# A minibinder for PTS sugar transporter subunit IIA

The target was PTS sugar transporter subunit IIA from a Verrucomicrobiota bacterium.

Target sequence: MNRKAVELLRSATFISKLGAPSILDGIEKMLAAVAGNPAVLDLNSFRRAVLERQKMNPPFAPSGVAFPHARTDAVQALVVGVATLASPLPADAINIRLMFLIGIPKTATQEYLELMSFLTRNLRTPSAVEELCRITDKDQFLGALAAS

Starting binder: MVFEIEDRNVRVTLTFYDDDGDGDQVMLRMWAKDDGSDDYDLLAHQNFDVEKLDEVLKAVRKFLKKVKGMKLKEIIKESVELKKEIRRIAKRR

Folding the sequences together gives this model.
């Protein structure tokens, strides 16, 4: 279970210290960063789905993590982007410091549930999130995330 | 320890952190889907002190009754107020 979530994250696009004036701007930059992933079949459709879901009720962890995502046929495999933010962004009385962009095809429902169970558990506290956000190397970030 | 409450299209999980160094904490996660789908979407994620569990569960039960029969998009929209309520309960004191 944890091994599978970490393996999914090893193939993720990782951005350290993403500069963004807003969460929506951060999402756009993360979408641009994953655009070259061959699993992305239709970037514009993926973008629209993520932005639509974000408008409804953005999912976030109280520890300072945002999970912009969409279930969409615009991706053919699970697409994951990870960004630590250069500066915290306020949302709903929480300072967001870490973002996971997730594109979810119909074939990856179980993988998505396993990934989210892992992330919500390992990113439970603000201090765990803050420590991770100091790490700029992807492999070190993933090692610390798995140990949280 | 994990407890799960499921009402057709809504799944609620409670994880208790009795044995970790953080003390008496509960993590609530709430998911929803449409009929005939396995595509769960995360609605809410909140940590709170175990003393708040009864009050949080009352809010959750009220929400589950309200959204019974709704489609996923409606459930997501209704969950905005539930998220605010459980966060308020969690932060009190």
């Amino acid at each position: 279970m944890n091994r599978k979530a970490v393996e999914l994250l090893r193939s993720a696009t990782f951005i350290s210290k993403l500069g963004a004036p807003s969460i929506l701007d951060g999402i756009e930059k993360m979408l641009a960063a994953v655009a070259g992933n061959p699993a992305v079949l239709d970037l514009n459709s993926f973008r629209r789905a993520v932005l639509e879901r974000q408008k409804m009720n953005p999912p976030f962890a109280p520890s300072g993590v945002a999970f912009p995502h969409a279930r969409t046929d615009a991706v053919q495999a699970l697409v994951v982007g990870v960004a630590t933010l250069a500066s915290p962004l306020p949302a709903d009385a929480i300072n967001i410091r870490l973002m996971f962009l997730i594109g979810i095809p119909k074939t990856a429902t179980q993988e998505y549930l396993e990934l989210m169970s892992f992330l919500t558990r390992n990113l439970r506290t603000p201090s765990a999130v803050e420590e991770l956000c100091r790490i700029t190397d992807k492999d070190q970030f993933l090692g610390a995330l798995a140990a949280s | 320890m994990v407890f799960e409450i499921e009402d057709r299209n809504v799944r609620v999980t409670l994880t208790f952190y009795d044995d970790d160094g953080d003390g008496d904490q509960v993590m609530l996660r709430m998911w929803a889907k449409d009929d005939g789908s396995d595509d769960y979407d995360l609605l809410a994620h909140q940590n709170f002190d175990v003393e708040k569990l009864d009050e949080v569960l009352k809010a959750v039960r009220k929400f589950l009754k309200k959204v019974k029969g709704m489609k996923l998009k409606e459930i997501i929209k209704e969950s905005v107020e539930l998220k605010k309520e459980i966060r308020r309960i969690a932060k009190r004191r």

Every structure and outcome here was computed, and none was tested by experiment.

## The second helix and the sheet

Judged against the starting design, our first baseline, Arg87 to Phe left predicted binding about the same. Arg87 had rested on the target's Ile94, and the ring reached its Pro62 as well. But the binder's His45 lost Pro62, among other shifts, perhaps cancelling any benefit.

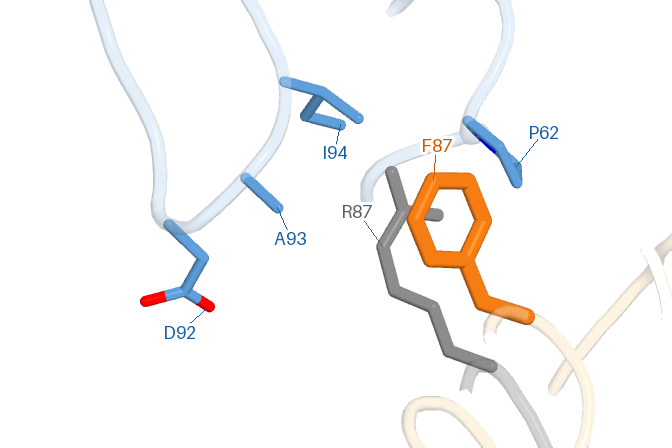
Arg87 to Phe by target Pro62 and Ile94, with the old side chain gray, the new orange and target residues blue. Only one of the repeated predictions is pictured each time, with dashes for its possible hydrogen bonds; only those that persist from model to model count as bonds in the text.

Next came Asp22 to Tyr, Arg29 to Lys and Tyr40 to Phe. The predicted verdict was a loss. Arg29 had hydrogen-bonded to the target's Thr120, and Tyr40 had leaned on its Leu113. The mutant could not be placed reliably, so the cause stayed open.

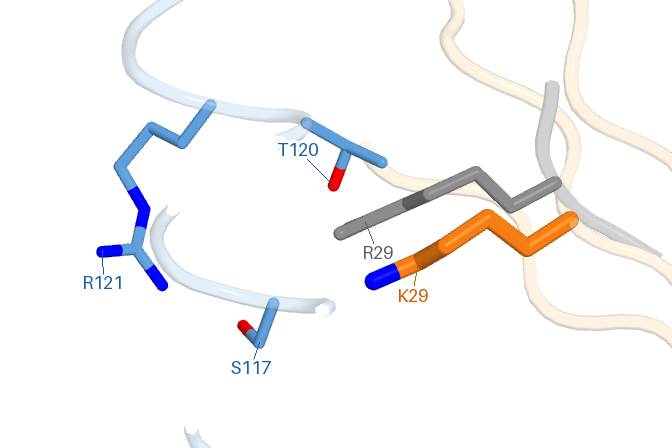
Arg29 to Lys, near target Ser117, Thr120 and Arg121.

Introducing Lys73 to Glu left predicted binding intact. The salt bridge to the target's Glu52 disappeared while packing on its Met56 survived, suggesting that this charge pair was dispensable.

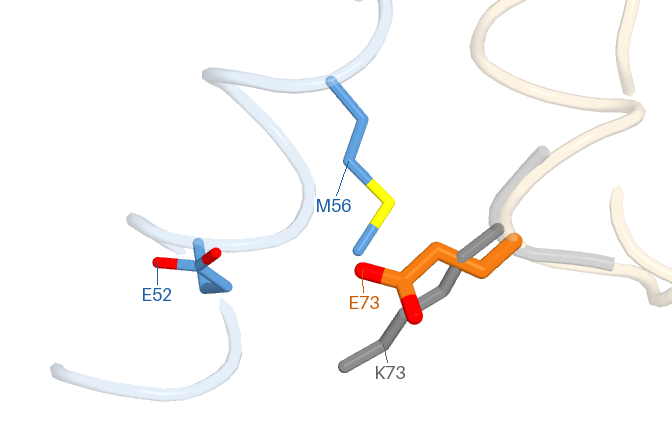
Lys73 to Glu, beside target Glu52 and Met56.

## Facing the target's Leu113 and Thr120

In this binder, Arg29 to Val, Tyr40 to Trp and Leu43 to Ile boosted predicted binding, and the mutant became the baseline. Val29, in the third strand, still touched the target's Thr120, giving up a hydrogen bond but removing a positive charge near its Arg121. Trp40 kept the old contacts with target Arg71 and Leu113, and Ile43 only grazed the surface. Relief of repulsion was plausible, though no swap was tested alone.

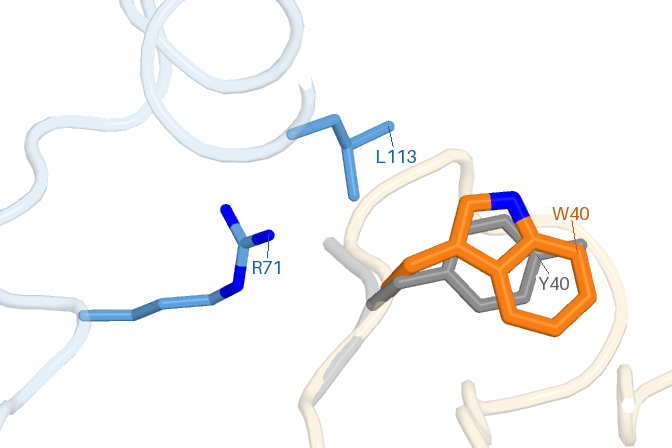
Tyr40 to Trp, with target Arg71 and Leu113.

Against this baseline, Val29 to Phe with His45 to Lys greatly diminished predicted binding. Both original residues had touched the target's Thr120, and His45 also its Ala61 and Pro62. No dependable pose emerged, but extra bulk or a charge on that largely nonpolar patch might have been responsible.

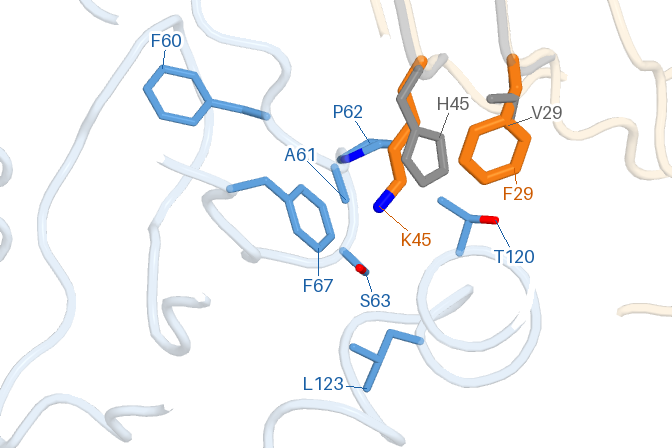
His45 to Lys and Val29 to Phe, laid onto the earlier pose near target Ala61, Pro62 and Thr120.

For Tyr17 to Asp with Trp40 to Tyr, the computed verdict was a loss. Asp17 traded packing on the target's Arg124 for a salt bridge. Tyr40 kept tryptophan's contacts, although the binder's Trp31 lost target Tyr112. The new charge pair apparently could not make up for what the mutant gave away.

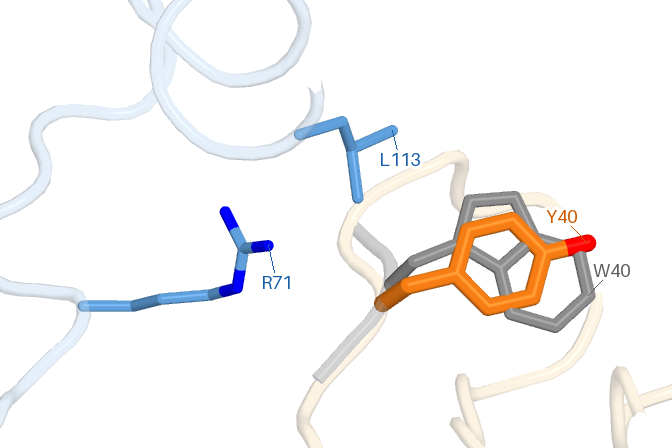
Trp40 to Tyr, against target Arg71 and Leu113.

Introducing Tyr17 to Leu and Ile76 to Val sharply lowered predicted binding. Leu17 still lay against the target's Arg124, while Val76, in the second helix, kept target Arg53 and Met56 and added Asn57. The contacts did not explain so large a drop.

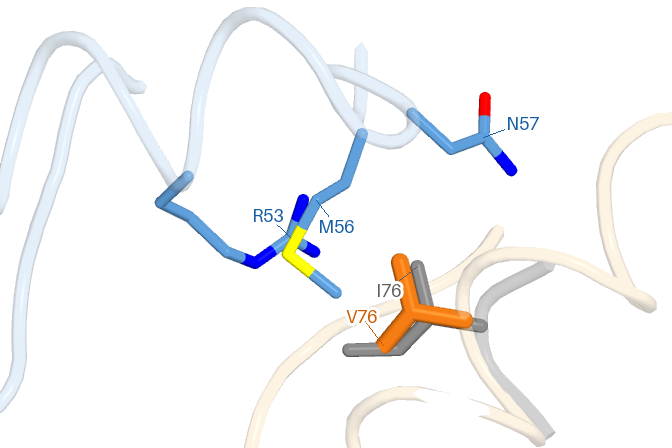
Ile76 to Val, among target Arg53, Met56 and Asn57.

## The loop at Arg71 and its surroundings

Asp19 to Trp, Asp38 to Lys and Asp39 to Gln together reduced predicted binding. Positions 19 and 38 only brushed the target, before and after. Gln39 lay against the target's Arg71 and Lys106 but lacked aspartate's salt bridge to Arg71 and hydrogen bond to Thr109. Stripping negative charge from a loop facing basic residues probably hurt.

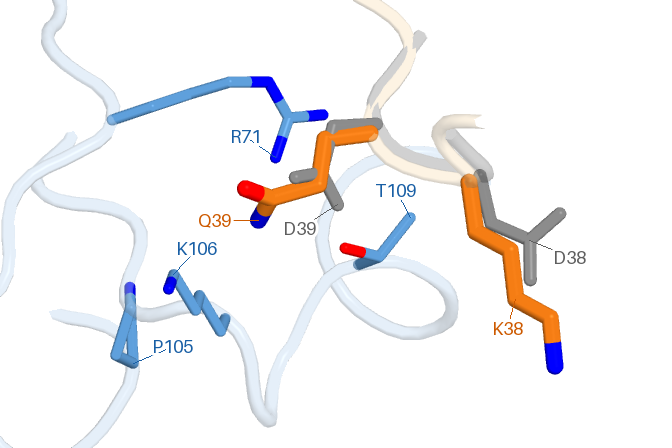
Asp39 to Gln and Asp38 to Lys, near target Arg71, Lys106 and Thr109.

Compared with the baseline, Trp40 to Asp, Asn47 to Val and Lys83 to Val made little predicted difference. Asp40 lost the target's Leu113 but kept the backbone hydrogen bond to its Arg71, which needs no particular side chain. Val47 replaced a hydrogen bond to target Arg124 with packing, and Val83 gave up lysine's polar contacts. Either these mattered little or the changes offset one another.

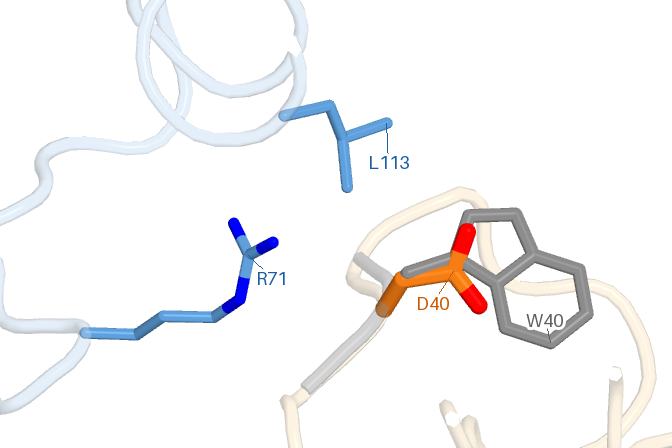
Trp40 to Asp, with target Arg71 and Leu113.

On Arg87 to Ala, the predicted verdict was neutral. In this baseline the arginine only skimmed the target's Asp92, and alanine made no lasting contact. Like the phenylalanine earlier, this suggested an undemanding position.

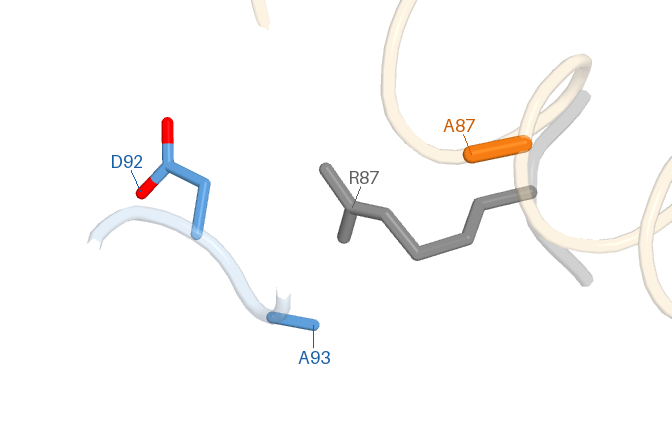
Arg87 to Ala, near target Asp92 and Ala93.

## The fourth strand

Introducing Asp19 to Leu, Asp41 to Glu and Asn47 to Lys lowered predicted binding severely, leaving no trustworthy pose. Asp41 had formed a salt bridge with the target's Arg53 and a hydrogen bond with its His69. Glutamate's extra length might have spoiled that geometry, or Lys47 might have repelled target Arg124.

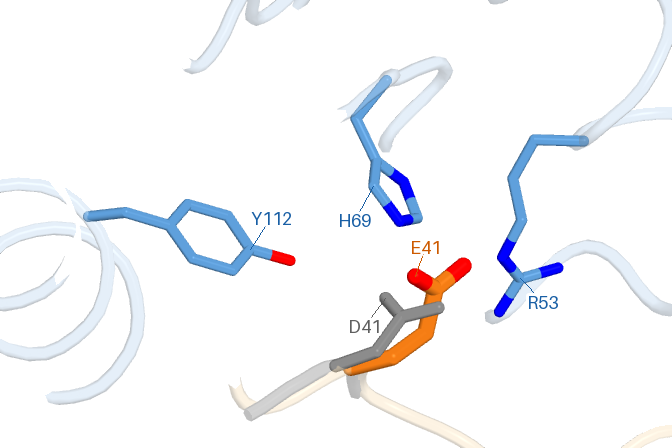
Asp41 to Glu, laid onto the earlier pose beside target Arg53, His69 and Tyr112.

In this binder, His45 to Ile greatly boosted predicted binding and set a new baseline. Histidine had touched the target's Ala61, Pro62 and Thr120. Isoleucine kept those and reached its Phe60 and Phe67 too. This swap came alone, so it earned the credit. A branched hydrocarbon, well suited to a strand, presumably filled this greasy pocket better than a polar ring.

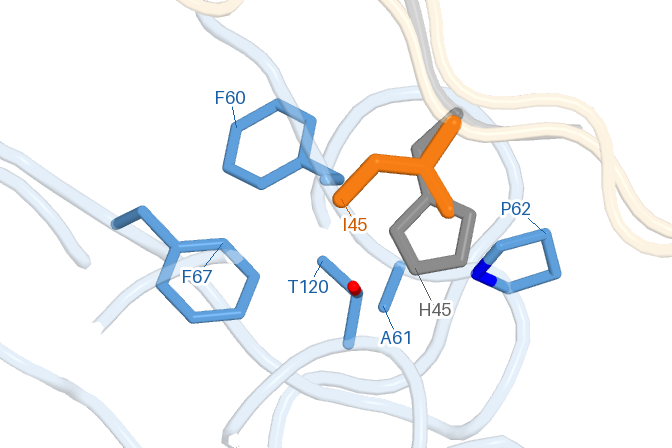
His45 to Ile, among target Phe60, Ala61, Pro62, Phe67 and Thr120.

## The helix against Asn57

Judged against the Ile45 baseline, Val2 to Ser with Ser79 to Gln improved predicted binding, and both were carried forward. Position 2 made no steady contact either way, and Gln79 hydrogen-bonded to the target's Asn57 just as serine had. The longer amide might have reached more comfortably, but the contacts did not show why the pair helped.

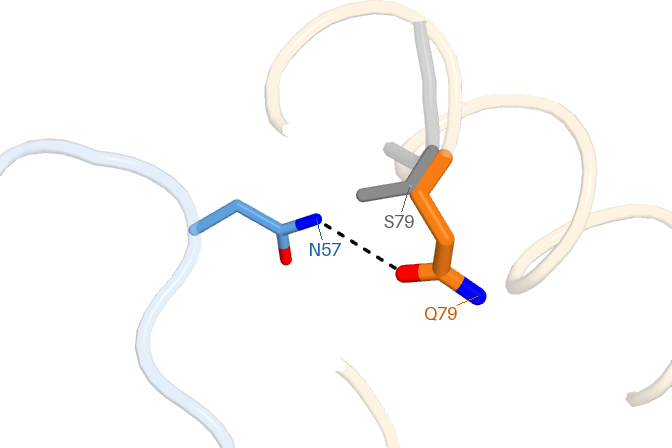
Ser79 to Gln, beside target Asn57.

Then came Leu64 to Met, Val80 to Lys and Lys91 to Arg, with a neutral predicted verdict. Positions 64 and 91 stayed clear of the target. Lys80 rested on its Asn57 as valine had, probably through the hydrocarbon part of the side chain.

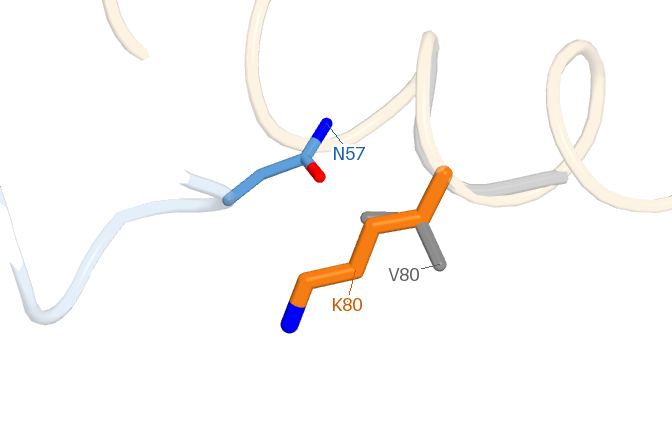
Val80 to Lys, against target Asn57.

## Across the sheet

Introducing Trp31 to Tyr left predicted binding essentially intact. The smaller ring lost the target's Tyr112 but still covered its Leu113 and Met116, which seemed to be enough.

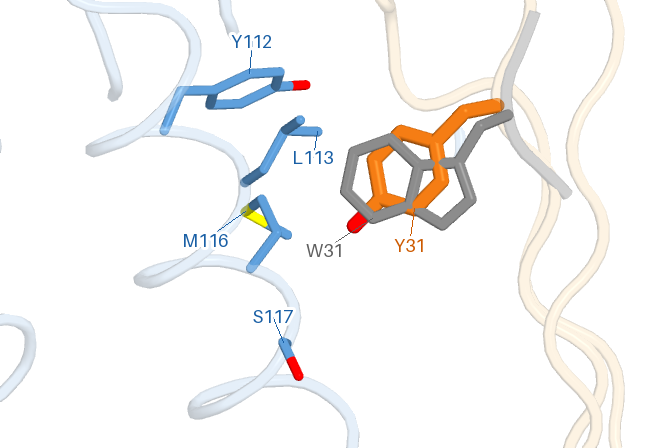
Trp31 to Tyr, near target Tyr112, Leu113, Met116 and Ser117.

Thr15 to Asp did not appreciably alter predicted binding. Threonine had no steady partner, whereas aspartate formed a salt bridge with the target's Arg124. Such pairs often gain little, since both charges must shed water. The baseline kept Thr15.

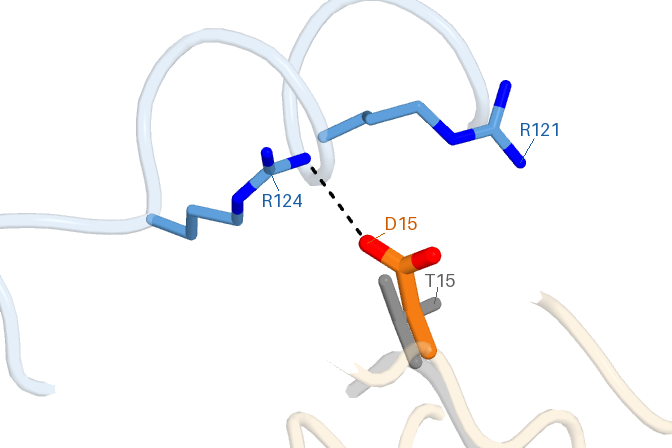
Thr15 to Asp, near target Arg121 and Arg124.

## The loop, the helix and the pocket

Relative to the baseline, Arg11 to Asn, Asp39 to Thr and Ile76 to Phe diminished predicted binding. Arg11 had been marginal, but Thr39 lost salt bridges to the target's Arg71 and Lys106. Phe76 added packing on target Arg53, while the binder's Val80 and Lys83 lost contacts with target Asn57. Either the missing charge or the bulky ring could have been the cause.

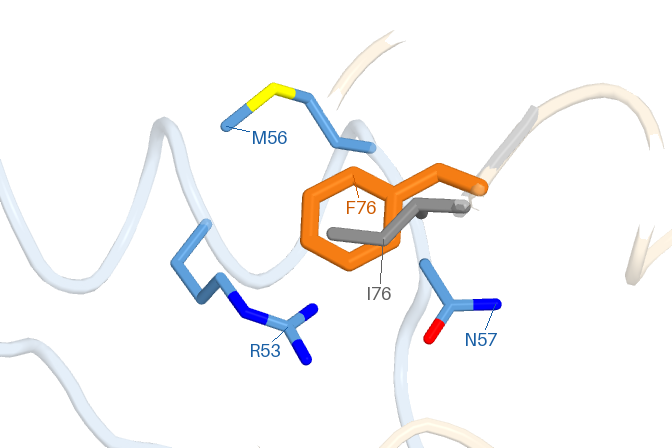
Ile76 to Phe, among target Arg53, Met56 and Asn57.

For Ile45 to Glu, Asn47 to Ser and Arg87 to His, the predicted verdict was a heavy loss. Glu45 no longer reached the target's Phe60 and Phe67. Ser47 lost the hydrogen bond to the backbone of target Arg124, and His87 lost the bonds arginine had by now formed with target Asp92. Since positions 47 and 87 had tolerated other swaps, a charge in the nonpolar pocket was the likeliest cause.

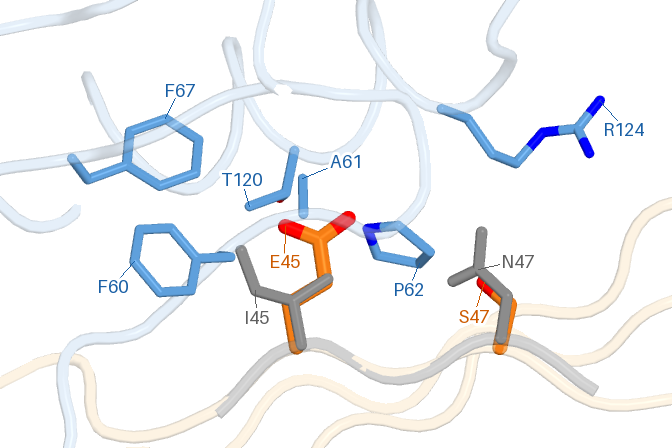
Ile45 to Glu and Asn47 to Ser, near target Phe60, Phe67, Thr120 and Arg124.

## What this target wants

The best design carried Val2 to Ser, Arg29 to Val, Tyr40 to Trp, Leu43 to Ile, His45 to Ile and Ser79 to Gln. It was predicted to bind far better than the start, with a confidently modelled interface.

Final binder: MSFEIEDRNVRVTLTFYDDDGDGDQVMLVMWAKDDGSDDWDLIAIQNFDVEKLDEVLKAVRKFLKKVKGMKLKEIIKEQVELKKEIRRIAKRR

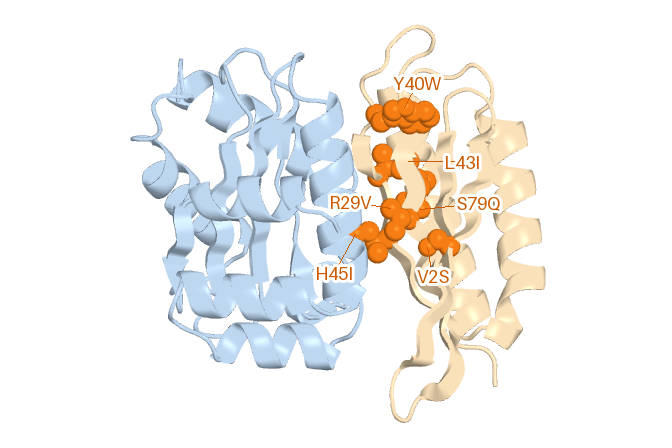
The final complex, target pale blue and binder pale orange, with side chains that differ from the start as orange spheres.

Most clearly, the predictions favored a branched hydrophobic residue at binder position 45, against the target's Phe60, Ala61, Pro62 and Phe67. Nearby, they favored a small nonpolar residue at 29 on target Thr120 and accepted either tryptophan or tyrosine at 31 over target Leu113 and Met116.

With less certainty, because the swaps came in groups, they favored Asp39 facing the target's Arg71 and Lys106, Asp41 facing its Arg53 and His69, and Tyr17 against its Arg124. On the helix they favored Ile76 and Gln79 at the target's Met56 and Asn57. Binder positions 15, 73, 80 and 87 looked permissive.

The predictions argued against charge at 45, a large ring at 29, and neutralizing Asp39 or lengthening Asp41. They also gave no reason to chase extra salt bridges to the target's Arg124, where filling the hydrophobic pocket offered far more.